Student: What surface of the target does this binder cover?

Tutor: A patch of helices, strands and loops, where leucines and aromatic side chains lie among charged residues. The target is a DUF5753 domain-containing protein from Saccharopolyspora, and its partner is an 87-residue minibinder. All structures and binding effects here, however plausible, are computed rather than measured.

Student: The target sequence is: MLIPGLLQTSEYATAIVHGTDPDLNLAEVDTLVTARMGRQTLLNRPAAPKLEVLIEQSILERPAGGTGVMFRQLRHLVSATSQDNITLRVVPSAVGVHPGMAGPFVILDFEKHPSLVYLENRGSSAFLEESEHVAAAREALQSLQEVALSVENSVGLVNSIADGLV

The starting binder is: DEDIFDEFEEALKKFLALGGKPRITVSSKNEELSVYEEDGYYVLEYRYKRTGESVKLRTPASDVKDDPENLFQLFMNLQIIAGLLPP

Folding the sequences together gives this model.
């Protein structure tokens, strides 16, 4: 499982693209990564959605692209949480999370559009937009939030993991 | 910037200028974007060709006729959502 694409550094995204499809040449990899980095800048716009991200600790501990790339990726996550519209909470490994939740969980709250939920599950992804599905996802999120670290403690854990790489 | 999303922004302006009638589709090697009317809604559709994954967002056509910025806001939302898809 991966750090959500909207929160990836270009180095992390490059490692993922290359590892997933090693037949791509450097120009093709660069094209795909550049498009993804461009989409992230929209999170800085005044009407940008609010993102609530829950991520398992094990995802933060799985290096991609080597320890240097992973260190900078983890520091980027911390930096991203300084934006008012991005909330990151970590589910610690000691909790033994949760049959059926195998990847990052992102809720997108828009000003003028119904909320969406992004799930990654068993190598597939889904966007859930119907109100019944969003409500069910919020209920599952509520259960995870009972065991997830606070925002402050989540940042502390991400920094601790990053410090262990250097 | 020769991004398909820049090209699609121009397509949205054309779609509105034409009264929201014809479907307009813009394609690249890896991505496809469409705008069309369906059941009283304007629909934006993104398709990622590498995985076959797609996303649709829609808004009432009447809301766009009242304020065309509502379509461009929907387009911004679609671009953000596309950033979550796996590479």
């Amino acid at each position: 499982m991966l750090i959500p694409g909207l929160l990836q550094t270009s180095e992390y995204a490059t490692a993922i693209v290359h590892g997933t499809d090693p037949d791509l040449n450097l120009a093709e990899v660069d094209t795909l990564v550049t498009a993804r980095m461009g989409r992230q800048t929209l999170l800085n716009r005044p009407a940008a959605p609010k993102l609530e991200v829950l991520i398992e600790q094990s995802i933060l501990e799985r290096p991609a692209g080597g320890t240097g790339v992973m260190f900078r990726q983890l520091r980027h996550l911390v930096s991203a949480t300084s934006q008012d519209n991005i909330t990151l909470r970590v589910v610690p490994s000691a909790v033994g999370v949760h049959p059926g939740m195998a990847g990052p969980f992102v809720i997108l709250d828009f000003e003028k559009h119904p909320s969406l939920v992004y799930l990654e599950n068993r190598g597939s992804s889904a966007f859930l937009e119907e109100s019944e599905h969003v409500a069910a996802a919020r209920e599952a999120l509520q259960s995870l939030q009972e065991v997830a670290l606070s925002v402050e403690n989540s940042v502390g854990l991400v920094n601790s993991i990053a410090d262990g790489l250097v | 910037d020769e991004d398909i999303f820049d090209e699609f922004e121009e397509a949205l302006k054309k779609f509105l200028a034409l009264g929201g009638k014809p479907r307009i589709t813009v394609s690249s090697k890896n991505e496809e974007l469409s705008v069309y009317e369906e059941d009283g809604y304007y629909v934006l559709e993104y398709r990622y060709k590498r995985t076959g994954e797609s996303v649709k967002l829609r808004t009432p056509a009447s809301d766009v006729k009242d304020d065309p910025e509502n379509l461009f806001q929907l387009f911004m939302n679609l671009q953000i959502i596309a950033g979550l898809l796996p590479p």

Each round mutates the running best binder. What does p.Gly83Val do in round one?

Tutor: It ranks better and becomes the running best. Gly83, in binder helix 3, only grazes the target. Valine's branched side chain settles against target Gly5, Leu6 and Arg39, and a backbone hydrogen bond forms to Arg36. It probably fills space that glycine leaves empty.

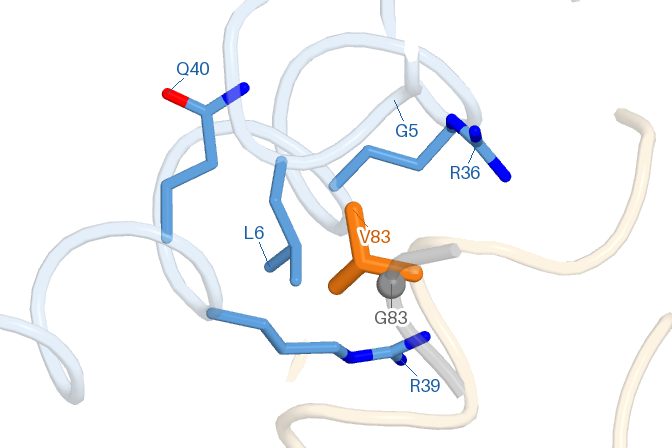
Binder p.Gly83Val, with the old residue in gray, the new in orange, and target Gly5, Leu6, Arg36, Arg39 and Gln40 in blue. Here and below, any dashes link polar atoms that lie close in one sampled model; the text goes by what most predictions agree on, which may be fewer bonds.

Student: And p.Asn30Phe in round two?

Tutor: Predicted affinity rises sharply, so the mutation is kept. In this binder loop, asparagine touches target Leu32, whereas phenylalanine also reaches Leu24 and Glu28. Covering those leucines with a nonpolar ring seems to outweigh the loss of backbone hydrogen bonds to target Arg36.

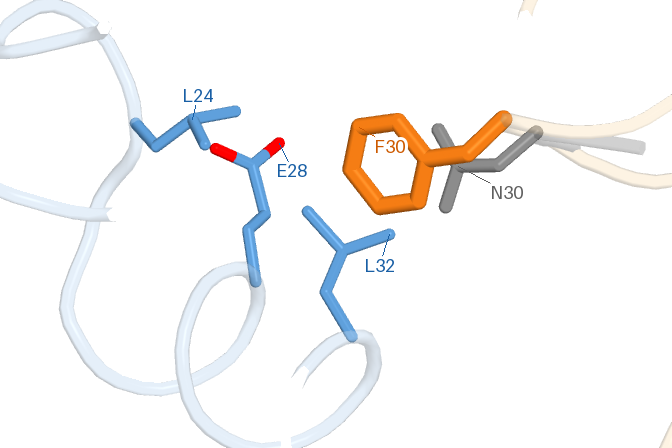
Binder p.Asn30Phe beside target Leu24, Glu28 and Leu32.

Student: What about p.Phe30Glu at the same position?

Tutor: It ranks far worse, and Phe30 stays. The ring's contacts vanish, and a negative charge sits near target Glu28, probably repelling it. The backbone bonds to target Arg36 return without rescuing the design.

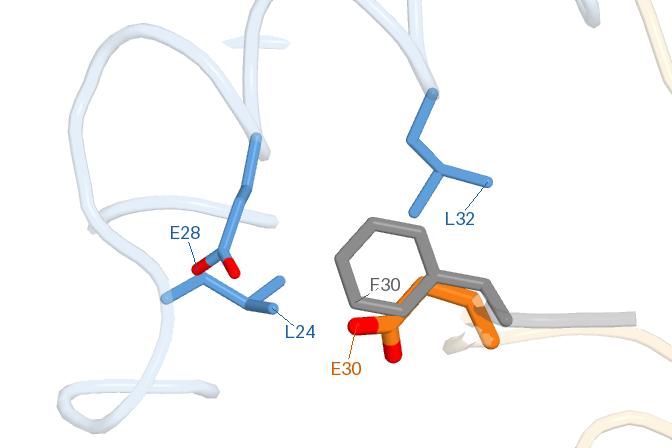
Binder p.Phe30Glu with target Leu24, Glu28 and Leu32.

Student: Round four combines p.Leu57His/p.Leu84Thr/p.Pro87Tyr. How does it fare?

Tutor: It is inferior by the score and is dropped. Binder Leu84, in helix 3, rests against target Leu6, Tyr118 and Phe127; the smaller, more polar threonine retains only Phe127. At the binder's tail, Tyr87 trades proline's contacts with target Ile16 and Val17 for a backbone bond to Arg36, while His57 in strand 4 gains a hydrogen bond to target Glu129. Lost nonpolar contact is a likely cause, but no single mutation can be blamed.

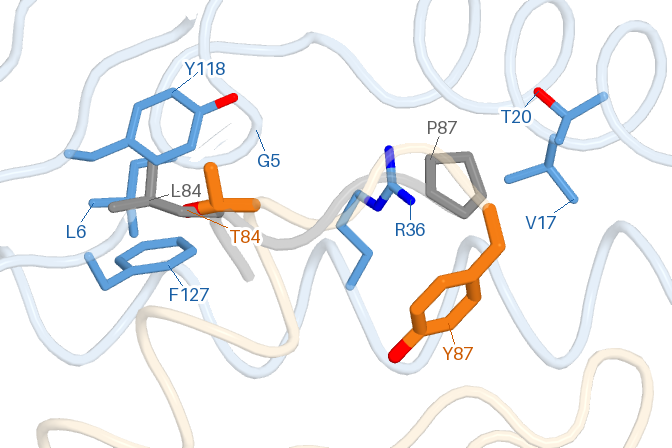
Binder p.Leu84Thr/p.Pro87Tyr among target Leu6, Val17, Arg36, Tyr118 and Phe127.

Student: What happens with p.Phe5Trp?

Tutor: It is predicted to impair binding, so Phe5 remains in binder helix 1. Either ring lies against target Arg39, and backbone bonds to target Arg36 reappear. The contacts do not explain the decline.

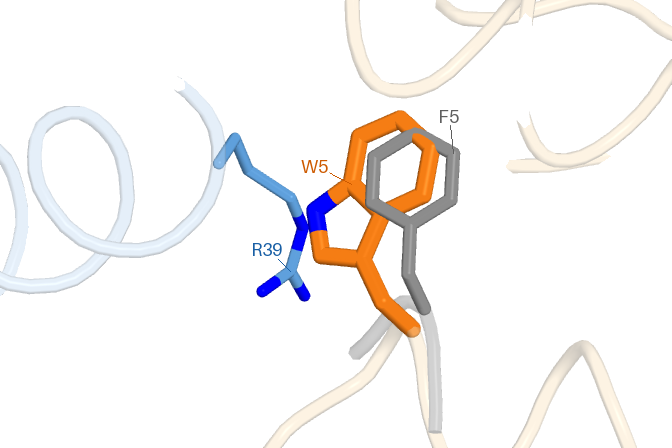
Binder p.Phe5Trp next to target Arg39.

Student: And p.Ile80Gln in round six?

Tutor: Predicted affinity falls steeply, and the running best is unchanged. Ile80, in binder helix 3, nestles among target Leu6, Leu42 and Pro49. Glutamine hydrogen-bonds to the Leu42 backbone but loses Leu6. That bond probably cannot repay the cost of taking an amide out of water into a greasy pocket.

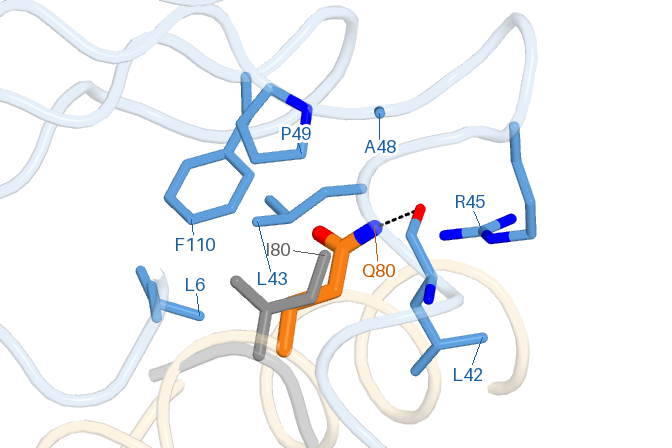
Binder p.Ile80Gln amid target Leu6, Leu42, Leu43 and Pro49.

Student: How does p.Phe5Ala/p.Tyr46Ile/p.Leu57Phe compare?

Tutor: It ranks about the same and is not adopted. Binder Phe57 engages target Phe110, His113 and Leu116, where leucine makes little contact, but binder Ala5 gives up target Arg39. Position 46, in binder strand 3, remains peripheral. Gains and losses may cancel.

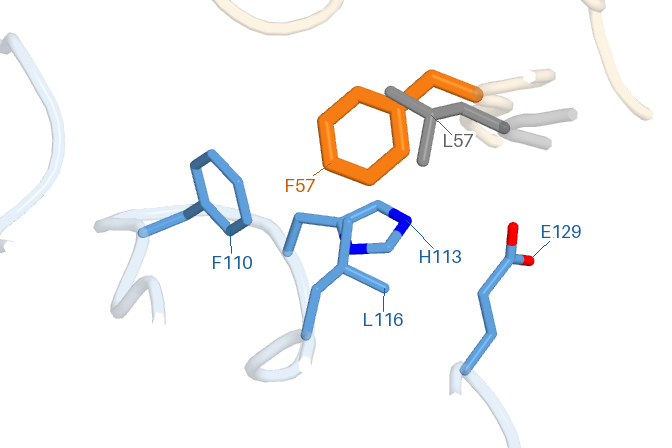
Binder p.Leu57Phe near target Phe110, His113, Leu116 and Glu129.

Student: Round eight brings p.Tyr48Ser/p.Ile81Ala/p.Val83Ala. What is the outcome?

Tutor: It is far inferior by the score and is discarded. Each side chain shrinks: binder position 48, in strand 3, loses target Leu32, position 81 loses target Leu116, and position 83 loses target Gly5 and Arg36. Looser packing plausibly explains the result, though this round cannot apportion the damage.

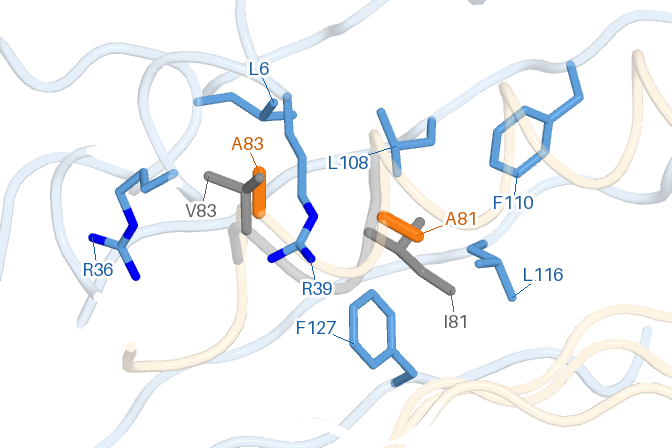
Binder p.Ile81Ala/p.Val83Ala with target Leu6, Arg36, Arg39, Leu116 and Phe127.

Student: What does p.Ile80Asn do?

Tutor: It is predicted to impair binding severely, so Ile80 stays. Asparagine keeps target Pro49 but no longer reaches Leu6 or Leu42. As with glutamine, a polar amide appears ill suited to this pocket.

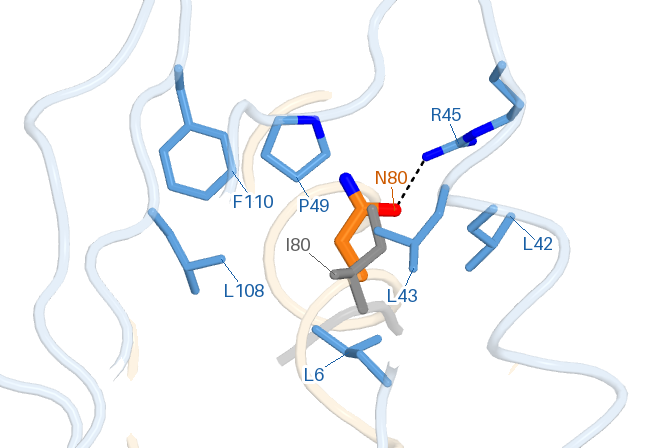
Binder p.Ile80Asn among target Leu6, Leu42, Pro49 and Leu108.

Student: And round ten, p.Gln73Glu/p.Ile81Ala/p.Ala82Ser?

Tutor: It is superior by the score, and all three helix 3 mutations join the running best. Binder Glu73 forms a salt bridge with target Lys112, which glutamine only brushes. Binder Ala81 largely withdraws from target Leu116 and Phe127, and Ser82 comes just within reach of target Arg36 and Arg39. Elsewhere, binder Asn70 and Asn77 gain hydrogen bonds to target His113, and Ile80 reaches target Leu108. The helix may sit more snugly, but the credit belongs to the set.

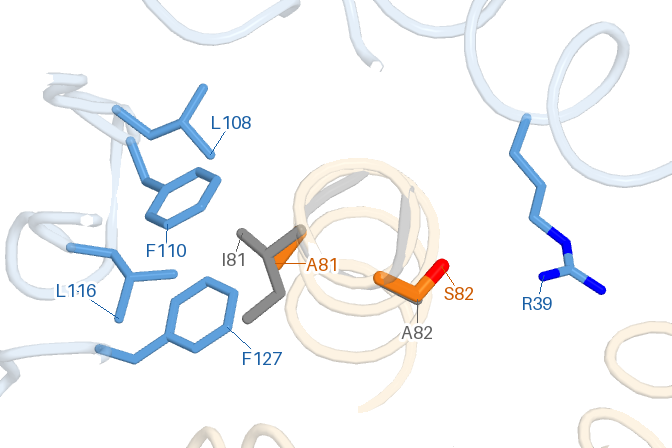
Binder p.Ile81Ala/p.Ala82Ser beside target Arg39, Leu108, Phe110, Leu116 and Phe127.

Student: How does p.Asp3Leu/p.Lys56Ala/p.Glu73Tyr fare?

Tutor: It ranks worse and is set aside. Leucine removes the salt bridge from binder loop residue Asp3 to target Arg39. Binder Tyr73 still touches target Lys112 but cannot pair with its charge, and the hydrogen bonds to target His113 disappear. Binder position 56 only skims target Glu129 either way. The lost polar interactions may together account for the result.

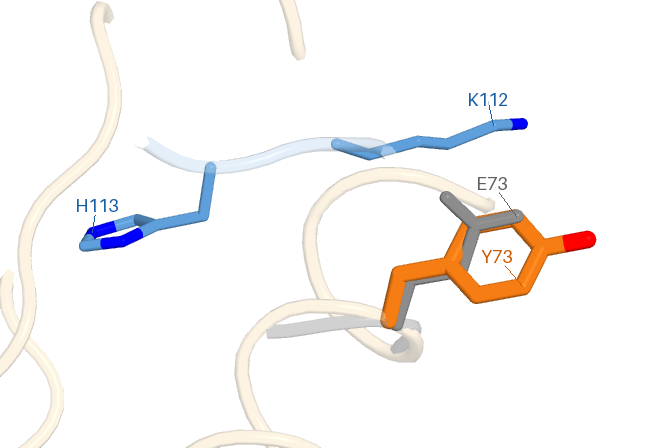
Binder p.Glu73Tyr with target Lys112 and His113.

Student: Round twelve is p.Glu31Arg/p.Glu73His/p.Ile80Leu. What follows?

Tutor: Predicted affinity falls, and none is kept. Binder Glu31, in strand 2, and Glu73 give up their salt bridges to target Arg39 and Lys112, respectively. Binder Leu80 gains target Leu43 but loses Leu6 and Leu108. Charge pairing and side-chain shape could both contribute.

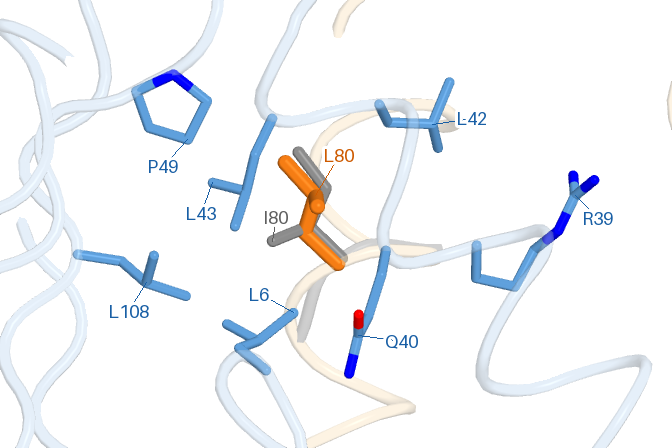
Binder p.Ile80Leu amid target Leu6, Leu42, Leu43, Pro49 and Leu108.

Student: What about p.Phe30Asn/p.Glu73Gln/p.Ala81Val?

Tutor: It ranks far worse, leaving the running best in place. Binder Asn30 loses target Leu24 and Glu28, and Gln73 loses the bridge to target Lys112, although Val81 adds contact with target Phe110, Leu116 and Phe127. Since round two isolates the reverse change at position 30, the missing ring is the leading suspect.

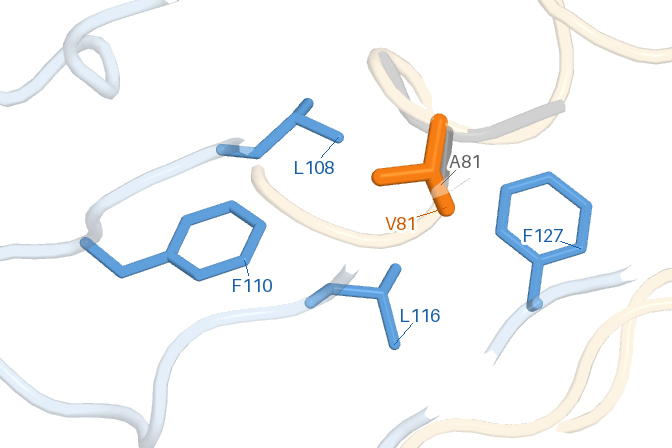
Binder p.Ala81Val near target Leu108, Phe110, Leu116 and Phe127.

Student: And p.Arg50Leu/p.Glu73Gln/p.Leu85Ile?

Tutor: Predicted affinity is essentially unchanged, and the set is not carried forward. In the binder's loops, Leu50 keeps target Leu24 but forfeits arginine's salt bridge to Asp21, while Ile85 preserves leucine's contacts with target Arg36 and Phe127. Binder Gln73 shifts from target Lys112 to His113. Neither lost bridge looks indispensable, which cautions against crediting round ten to Glu73 alone.

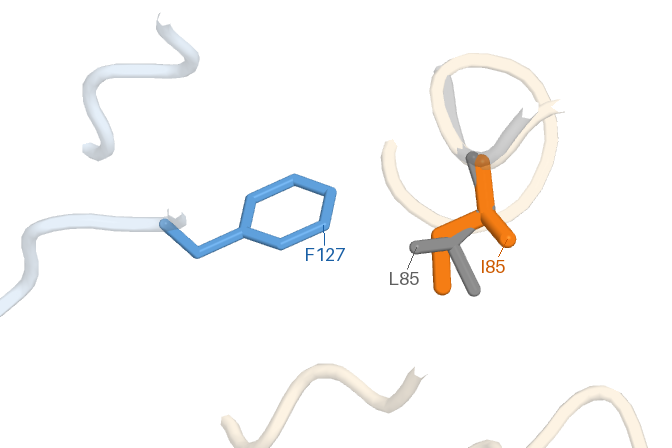
Binder p.Leu85Ile next to target Phe127.

Student: What does p.Val83Ala do by itself?

Tutor: It is predicted to impair binding greatly, so Val83 is retained. Alanine holds on to target Leu6 but loses Gly5, Arg36 and Arg39, and polar links elsewhere to target Arg39 and His113 disappear. Together with round one, this suggests that the site needs valine's bulk.

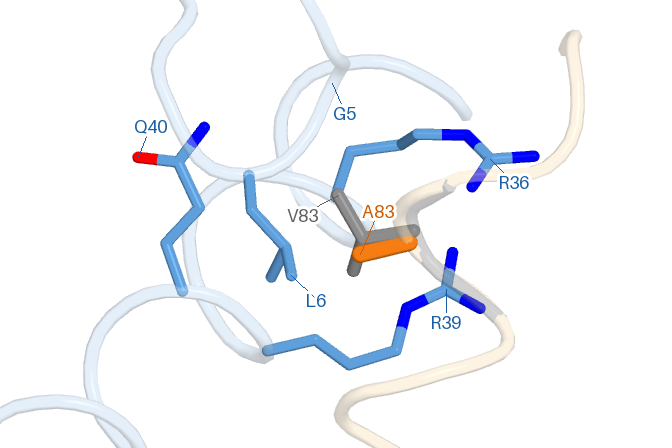
Binder p.Val83Ala among target Gly5, Leu6, Arg36, Arg39 and Gln40.

Student: Which design is best overall?

Tutor: The one from round ten, carrying p.Asn30Phe/p.Gln73Glu/p.Ile81Ala/p.Ala82Ser/p.Gly83Val. It ranks far better than the start, and its interface is predicted with confidence. Its sequence is: DEDIFDEFEEALKKFLALGGKPRITVSSKFEELSVYEEDGYYVLEYRYKRTGESVKLRTPASDVKDDPENLFELFMNLQIASVLLPP

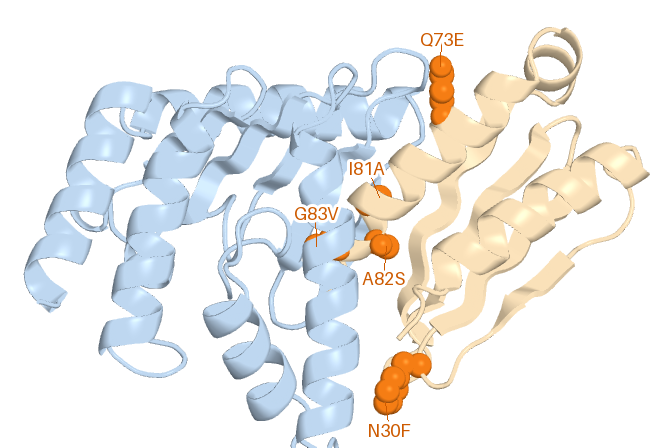
The whole final complex, with the target pale blue, the binder pale orange, and side chains that differ from the start as orange spheres.

Student: So what does this target want from a binder?

Tutor: The predictions favor well-fitted nonpolar side chains: phenylalanine at binder position 30 over target Leu24 and Leu32, isoleucine at 80 among target Leu6, Leu42 and Pro49, and valine at 83 against target Gly5, Leu6, Arg36 and Arg39. Single mutations support each. Combined mutations give weaker support to binder Leu84, and to acidic residues at binder positions 3, 31 and 73 facing target Arg39 and Lys112. Binder position 81 can be small, at least alongside Glu73 and Ser82.

On the binder, the predictions disfavor glutamate or asparagine at 30, amides at 80, glycine or alanine at 83, and tryptophan at 5. They also argue against giving up a snug nonpolar fit at 30 or 80 for an extra hydrogen bond.